# Design review: a nanobody against a probable bacterial serine/threonine protein phosphatase

The target was a probable serine/threonine protein phosphatase from bacteria, or possibly one domain of it.

Target sequence: MRLGVLSDLHANLPALEAALEALRAEAVDEVLVLGDLVGYGPHPRQVIHRIWEEGLAAIAGAWDLRVAYPLPGPLPEGVGKATLEWTRAQLGEKELAYLRSLRLSHRRAYGRMRLVAFHGKPGDPEERVDLLGPARDLAFFLEQYGAEALLLGGSHLPLARRVGRGLVADPGSVGLSLTGEHGADAMVLDTETLEARFLKVPYDLGPLLFDLRAWGLPPVLEQVYRFGRFPKKG

Starting nanobody: EVQLVESGGGLVQPGRSLTLSCAASGFTVSDYGMGWYRQAPGKQRELVAAIFKSKIYLADSVKGRFTISRDNAKNSIYLQMNSLRPEDTALYYCAARNPDSYSVKLYWGQGTQVTVSS

Folding the sequences together gives this model.
């Protein structure tokens, strides 16, 4: 079976549409979204409704929880805080209820292959697992969850680590890729071989940048959409 | 049906001024994001100015020279272009964006030509 894996959509509808089209061209059987449907971008309602109406399996990321629930403490000043308040203002009760309905984990078996997925760190979407760390730490997570595949969202960087006969992978970010180049990140996982293949999908910046500018959202986001990185020192 | 009709383009000398108009029908301009794009020969279309509610955007290349405004009674937007330069020569398009749509599609006018030349 071919599993399409997306994460960190960040309210970027043109990027999401391009990624879904690319996964369809790859003849994927199912799509799984590893959270952060919202945050930063100008299309929070549109992205939520696209995932909801398509019936795609999704888990909650850190930004989905920050949008859907009261914050446990203040956010630092900057782009995150500014886009959070704006994002909440765009959402009604139906969208908030949908975000609150998302689980923090996903578990599925594909024959003998057991897959688990989280955003960030298992049990804590605000933290991260170092996919470049020691292989024995990654092996421990696979054993702890009884999994042959562990999928993690939240890094905004595509990475796959083969760990013994298992896999630990992050598909990167659809809407806020930090790879140093424009494009939506997507992953295709072969559930029989555990081979992960990464896609970098170009998408139309026109409607995205119009909305960013016309709505008065932080212009620094344009740099990320164009070049896949935040500007240094500001 | 959403329609946008631009007018006011023409040939002008450098340093002079022009006002472009965009008359909208099929929607109320105060409910939409509205903008002006331009496309010079051989270049990609670029957003020059936009207006939505109280927010105004102007591209860096036109700040201090161009202003955008909205007249709700005439259901129109305007681009006031002062101190025109040869590099402002382009086909200028009006664009509209429904903020309530689940689509992010832009509606376009036909364009009006501005040529800045001695």
């Amino acid at each position: 079976m071919r599993l399409g894996v997306l994460s960190d959509l960040h309210a970027n509808l043109p990027a999401l549409e391009a990624a879904l089209e690319a996964l369809r061209a790859e003849a994927v059987d199912e799509v799984l979204v590893l959270g952060d449907l919202v945050g930063y971008g100008p299309h929070p309602r549109q992205v939520i409704h696209r995932i909801w109406e398509e019936g795609l399996a999704a888990i909650a990321g850190a930004w989905d929880l920050r949008v859907a629930y009261p914050l446990p403490g203040p956010l630092p000043e900057g782009v995150g805080k500014a886009t959070l308040e704006w994002t909440r203002a765009q959402l009604g009760e139906k969208e908030l209820a949908y975000l609150r309905s998302l689980r923090l984990s996903h578990r599925r078996a594909y024959g003998r292959m057991r897959l688990v997925a989280f955003h960030g760190k298992p049990g804590d979407p605000e933290e991260r697992v170092d996919l470049l760390g020691p292989a024995r730490d990654l092996a421990f997570f696979l054993e702890q969850y009884g999994a042959e595949a562990l999928l993690l969202g939240g890094s905004h960087l595509p990475l796959a680590r083969r760990v013994g006969r298992g896999l630990v992978a992050d598909p990167g970010s659809v809407g806020l890729s930090l790879t140093g180049e424009h494009g939506a990140d997507a992953m295709v996982l072969d559930t029989e071989t555990l081979e992960a293949r990464f896609l970098k999908v170009p998408y139309d910046l026109g409607p995205l940048l119009f909305d960013l500018r016309a709505w008065g959202l932080p212009p620094v986001l344009e740099q990320v959409y164009r070049f896949g990185r935040f500007p240094k020192k500001g | 049906e959403v329609q946008l009709v631009e007018s006011g383009g023409g040939l002008v000398q450098p340093g002079r001024s022009l006002t472009l108009s965009c008359a909208a029908s099929g929607f109320t301009v105060s409910d939409y994001g509205m903008g002006w794009y331009r496309q010079a020969p051989g270049k990609q279309r670029e957003l020059v100015a936009a207006i939505f509610k109280s927010k105004i955007y102007l591209a860096d290349s036109v700040k201090g020279r161009f202003t955008i405004s909205r007249d709700n009674a005439k259901n129109s937007i305007y681009l006031q272009m002062n101190s025109l330069r040869p590099e402002d020569t382009a086909l200028y398009y009006c664009a509209a964006r429904n903020p309530d749509s689940y689509s992010v599609k832009l509606y376009w006018g036909q364009g009006t030509q501005v040529t800045v030349s001695s």

All structures and effects described here were computed, by predicting each complex and scoring its interface, and none was measured.

## 1. Gly33Lys/Phe52Tyr/Arg97Lys

In the starting nanobody, CDR1 Gly33 grazed target Phe210 and Trp215, and CDR2 Phe52 rested against Trp215. CDR3 Arg97 touched both target rings and formed a salt bridge with Asp211.

The candidate was far inferior by the score and had no confident placement. Lysine keeps arginine's charge but lacks its flat guanidinium group, which may have suited this aromatic site. Crowding at position 33 was also plausible.

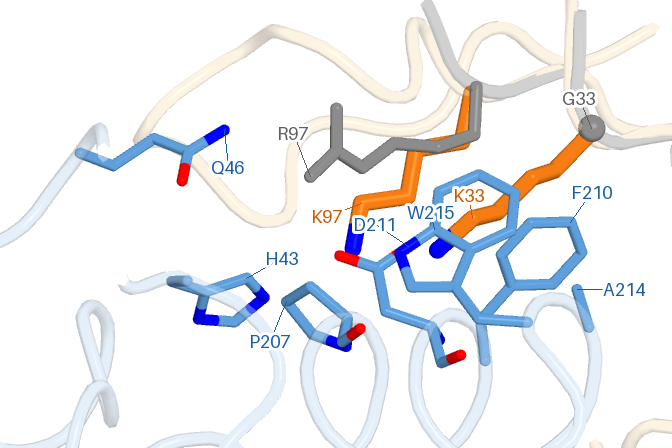
Arg97Lys/Gly33Lys overlaid on the starting pose, with old side chains gray, new ones orange, and target residues including Phe210, Asp211 and Trp215 blue. Throughout, dashed lines are the polar contacts of just the one model drawn; a bond that most other predictions lack is treated as absent in the text.

## 2. Lys55Ile/Val104Ile/Leu106Tyr

CDR2 Lys55 only brushed target Ala214 and Trp215. In CDR3, Val104 sat against target Leu13, Pro14, His43 and Pro207, and Leu106 against Phe210.

The predicted effect was strongly negative, and the starting design remained the incumbent. No reliable pose emerged, so the contacts could not explain the loss.

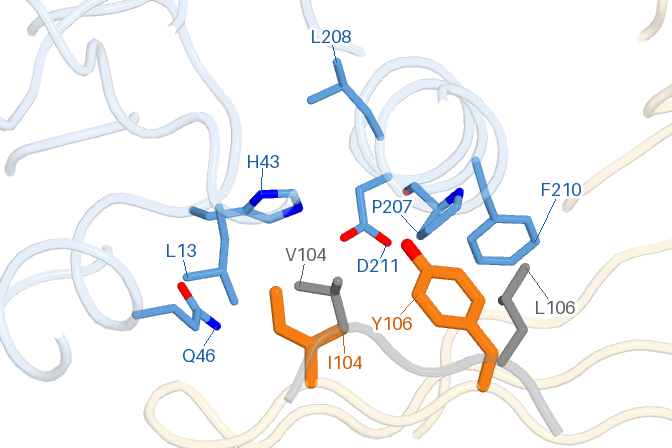
Val104Ile/Leu106Tyr overlaid on the starting pose near target Leu13, Pro207 and Phe210.

## 3. Gly33Pro/Arg97Lys/Ser101Gly

Binder Gly33 lay at the edge of target Phe210 and Trp215, Arg97 paired with target Asp211, and CDR3 Ser101 made a backbone hydrogen bond to target Gln46.

This candidate came out far behind in the prediction, without a dependable pose. It was the second loss involving Arg97Lys, although proline's rigidity or glycine's flexibility could also have disturbed the loops.

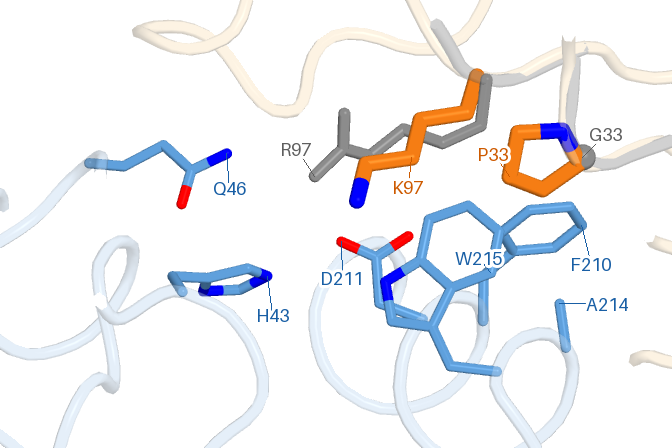
Arg97Lys/Gly33Pro laid onto the starting pose beside target Phe210, Asp211 and Trp215.

## 4. Tyr57Trp/Pro99Leu

CDR2 Tyr57 lay against target Arg213 and hydrogen-bonded to it, while CDR3 Pro99 touched target Trp215.

The pair was predicted to boost binding greatly and became the incumbent. Trp57 stayed against Arg213 without the hydrogen bond. Leu99 contacted target Asp211, Ala214 and Trp215 and made a backbone hydrogen bond to Gln46. Unlike proline, leucine has a backbone NH and a projecting side chain, which may have seated the loop better, though neither edit was tested alone.

Elsewhere, binder Phe52 reached target Ala214, Lys55 settled against Trp215, and Tyr102 hydrogen-bonded to Arg45. Binder Ala50, Arg97 and Val104 lost contact with target Ala214, Trp215 and His43, respectively.

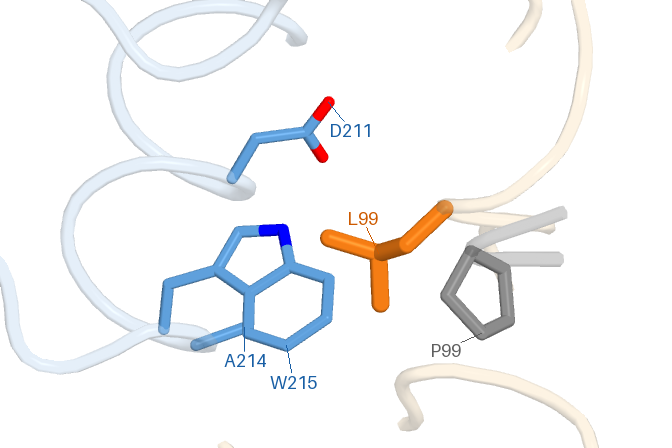
Pro99Leu with target Asp211, Ala214 and Trp215.

## 5. Arg97Tyr/Ser101Asp/Tyr102Phe

In the new incumbent, Arg97 touched target Pro207 and Phe210 while pairing with Asp211. Binder Ser101 and Tyr102 hydrogen-bonded to target Gln46 and Arg45, respectively.

These edits were predicted to destabilize the complex severely, and no trustworthy pose remained. Tyrosine cannot form the salt bridge and phenylalanine lacks a hydroxyl, so lost polar contacts were a likely cause.

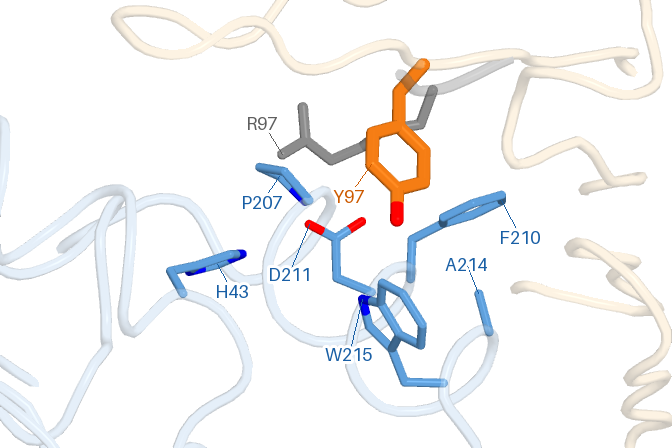
Arg97Tyr overlaid on the incumbent's pose near target Pro207, Phe210 and Asp211.

## 6. Tyr102His/Val104Lys

Binder Tyr102 lay along target Arg45, Gln46 and His49, and Val104 covered target Leu13, Pro14 and Pro207.

By the score, the candidate was far inferior, and its placement was uncertain. Putting a charged lysine against that nonpolar patch was probably costly, and the smaller histidine may have added to the loss.

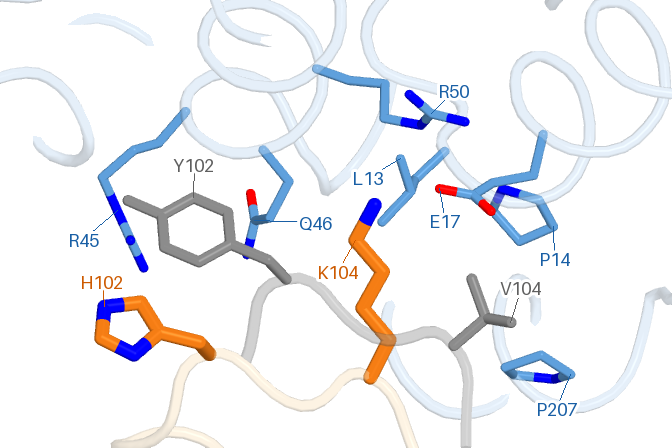
Val104Lys/Tyr102His laid onto the incumbent's pose near target Leu13, Pro14, Arg45 and Gln46.

## 7. Trp57Gln/Arg97His/Asp100Tyr

Binder Trp57 leaned on target Arg213. In CDR3, Arg97 and Asp100 formed salt bridges with target Asp211 and Arg45, respectively, and Asp100 also made a backbone hydrogen bond to Arg45.

The combination was predicted to diminish binding sharply and gave no credible pose. Removing both charged side chains along with an aromatic face may have stripped away too much of the interface.

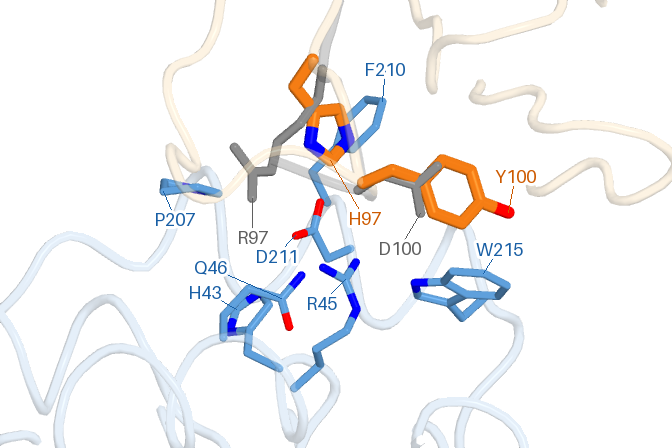
Arg97His/Asp100Tyr overlaid on the incumbent's pose near target Arg45, Phe210 and Asp211.

## 8. Gly35Lys/Lys55Pro/Tyr102Ile

CDR1 Gly35 skimmed target Phe210, and binder Lys55 touched target Trp215. Binder Tyr102 hydrogen-bonded to target Arg45 and lay against Gln46 and His49.

The candidate came out far behind in the prediction and could not be placed with confidence. There may have been no room for lysine at position 35, but the proline or the branched isoleucine could equally have distorted a loop.

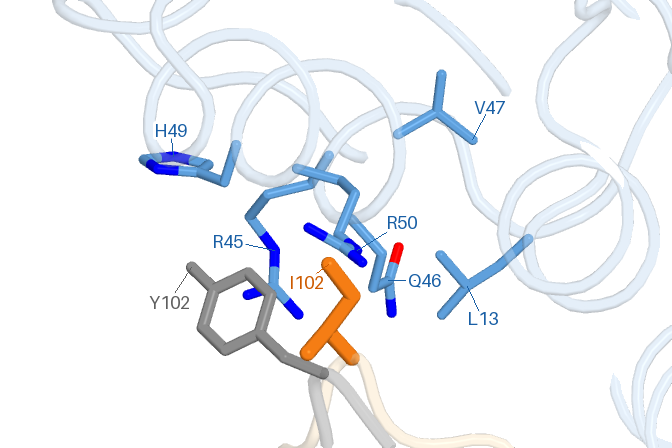
Tyr102Ile laid onto the incumbent's pose beside target Arg45, Gln46 and His49.

## 9. Arg97Tyr/Leu99Ile

Binder Arg97 supplied the salt bridge to target Asp211, while Leu99 fitted against target Asp211, Ala214 and Trp215.

The predicted effect was heavily negative, with no convincing pose. Since isoleucine keeps leucine's size and nonpolar character, the lost arginine seemed the likelier cause, although branching nearer the backbone could also have mattered.

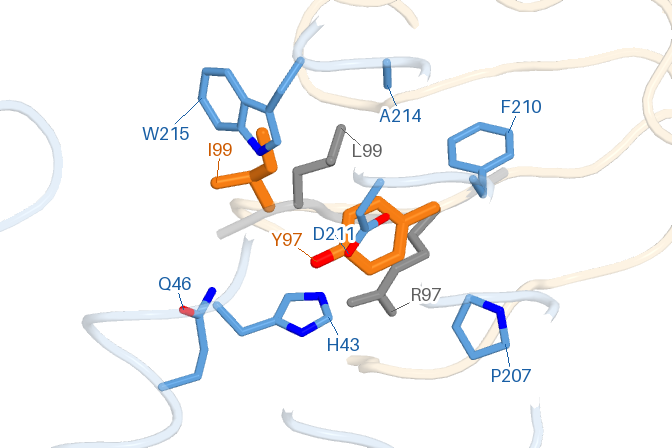
Arg97Tyr/Leu99Ile overlaid on the incumbent's pose near target Phe210, Asp211 and Trp215.

## 10. Phe52Trp/Lys53Gln/Val104Leu

In CDR2, Phe52 touched target Ala214 and Trp215, while Lys53 had no steady partner. Binder Val104 rested on target Leu13, Pro14 and Pro207.

The candidate was superior by the score and became the incumbent. Trp52 kept the same partners, Gln53 gained contact with Trp215, and Leu104 held the nonpolar patch while extending to target Glu17. Broader coverage of these helical surfaces probably helped, but no single edit could be credited.

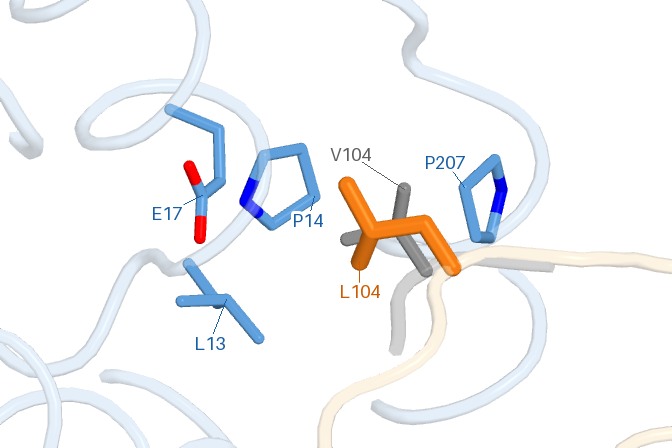
Val104Leu with target Leu13, Pro14, Glu17 and Pro207.

## 11. Gln53Arg/Leu106Trp

Binder Gln53 touched target Trp215, and Leu106 lay across target Gly206, Pro207 and Phe210.

The edits were predicted to diminish binding and were not kept. Both new residues retained the old partners, but framework Leu47 lost contact with target Arg213. The bulkier side chains may have nudged the nanobody out of position without reaching anything new.

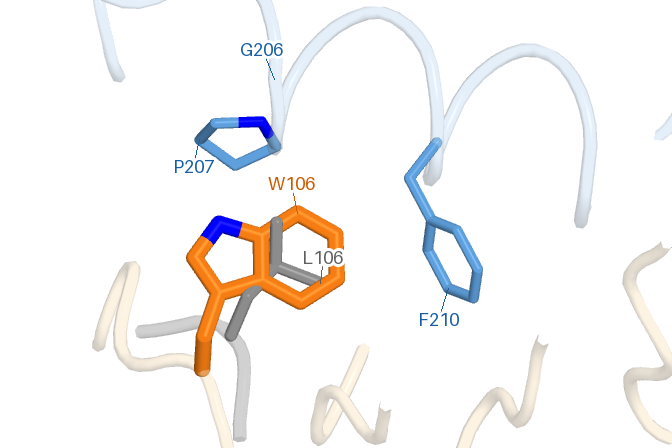
Leu106Trp with target Gly206, Pro207 and Phe210.

## 12. Met34Tyr/Trp57Gln/Leu99Tyr

CDR1 Met34 had only glancing contact with target Phe210. Binder Trp57 covered target Arg213, and Leu99 met target Asp211 and Trp215, with a backbone hydrogen bond to Gln46.

This set was predicted to destabilize the complex greatly and yielded no reliable pose. Tyrosine may have been too large at position 99 or at the usually inward-facing position 34, and glutamine removed the ring beside Arg213.

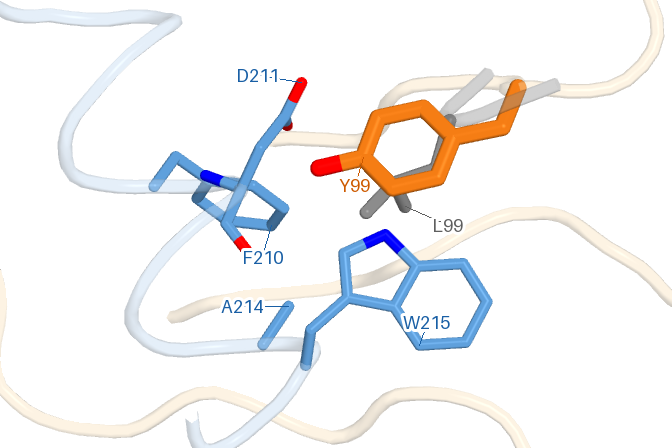
Leu99Tyr laid onto the incumbent's pose near target Asp211, Ala214 and Trp215.

## 13. Trp52Phe/Trp57Tyr/Asp100Leu

Binder Trp52 contacted target Ala214 and Trp215, Trp57 lay on target Arg213, and Asp100 made a backbone hydrogen bond to target Arg45.

The candidate came out about level in the prediction, so the incumbent stayed. Phe52 touched only Trp215, Tyr57 remained on Arg213, and binder Gln53 lost Trp215. Leu100 kept the backbone bond and reached Trp215, perhaps offsetting those losses. A negative charge at position 100 appeared dispensable here.

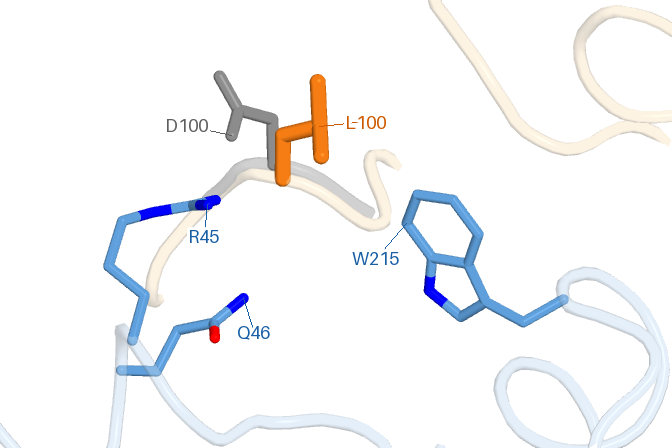
Asp100Leu with target Arg45, Gln46 and Trp215.

## 14. Trp52Phe/Tyr102Met

Binder Trp52 sat against target Ala214 and Trp215, while Tyr102 hydrogen-bonded to target Arg45 and touched Gln46 and His49.

The predicted effect was roughly neutral, and neither edit was carried forward. Phe52 kept both partners, and Met102 traded the hydrogen bond for contact with target Arg50. Binder Leu99 gained target Phe210, while Gln53 lost Trp215. Packing by the flexible methionine may have compensated for the missing bond.

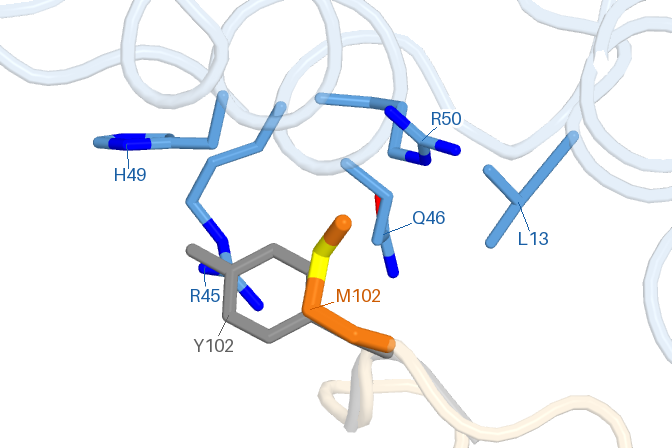
Tyr102Met with target Arg45, Gln46, His49 and Arg50.

## 15. Trp52Phe/Trp57Tyr/Tyr102Met

The incumbent's Trp52 and Trp57 together covered target Arg213, Ala214 and Trp215, and its Tyr102 engaged target Arg45, Gln46 and His49.

By the score, the candidate was about equal to the incumbent, which was retained. Phe52 touched Trp215, Tyr57 touched Arg213, and Met102 met target Gln46 and Arg50. Binder Leu99 again gained target Phe210, while Gln53 lost Trp215 and Ser101 lost its bond to Gln46. Only Trp57Tyr separated this candidate from the previous one, suggesting that either ring served at position 57.

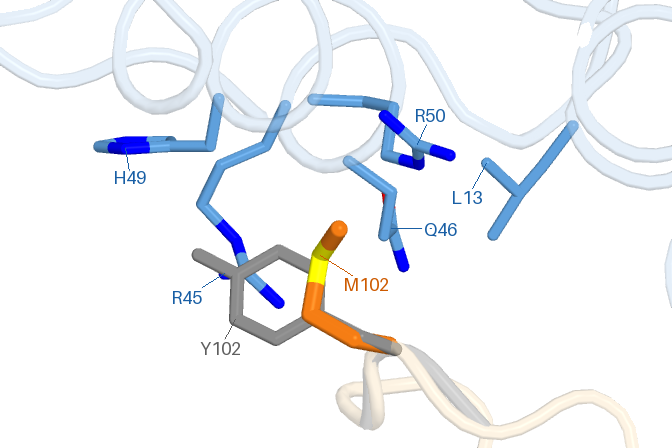
Tyr102Met among target Leu13, Arg45, Gln46, His49 and Arg50.

## Final design and what the predictions favored

The best design was candidate 10, carrying Phe52Trp/Lys53Gln/Tyr57Trp/Pro99Leu/Val104Leu. It came out far ahead of the start in the prediction, with a confidently modelled interface.

Final nanobody: EVQLVESGGGLVQPGRSLTLSCAASGFTVSDYGMGWYRQAPGKQRELVAAIWQSKIWLADSVKGRFTISRDNAKNSIYLQMNSLRPEDTALYYCAARNLDSYSLKLYWGQGTQVTVSS

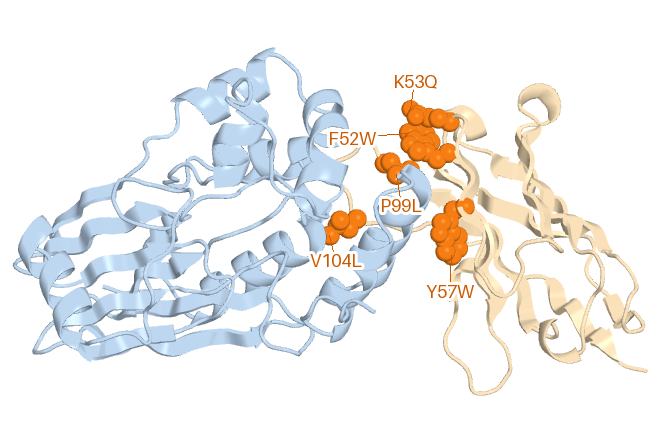
The final complex, with the target pale blue, the nanobody pale orange, and side chains that differ from the start as orange spheres.

The predictions favored mostly nonpolar packing around a salt bridge on the target's helical stretch from Gly206 to Trp215. Binder Tyr37, Leu47, Ala50 and Leu106 surrounded target Phe210, Arg97 paired with target Asp211, and Leu99 lay against target Trp215. Binder positions 52 and 57 suited aromatic rings, with no clear need for tryptophan.

Farther along CDR3, the predictions favored backbone hydrogen bonds from positions 99 to 101 to target Arg45 and Gln46, and leucine at 104 against target Leu13, Pro14 and Pro207. Binder position 100 accepted aspartate or leucine, and 102 accepted tyrosine or methionine.

Above all, the predictions argued against replacing binder Arg97, since every candidate that did so fell far behind. They also disfavored candidates with larger residues at positions 33 to 35, glutamine at 57, isoleucine or tyrosine at 99, lysine at 104, or an aromatic ring at 106. Each of these edits came with others, so the individual cautions remain inferences.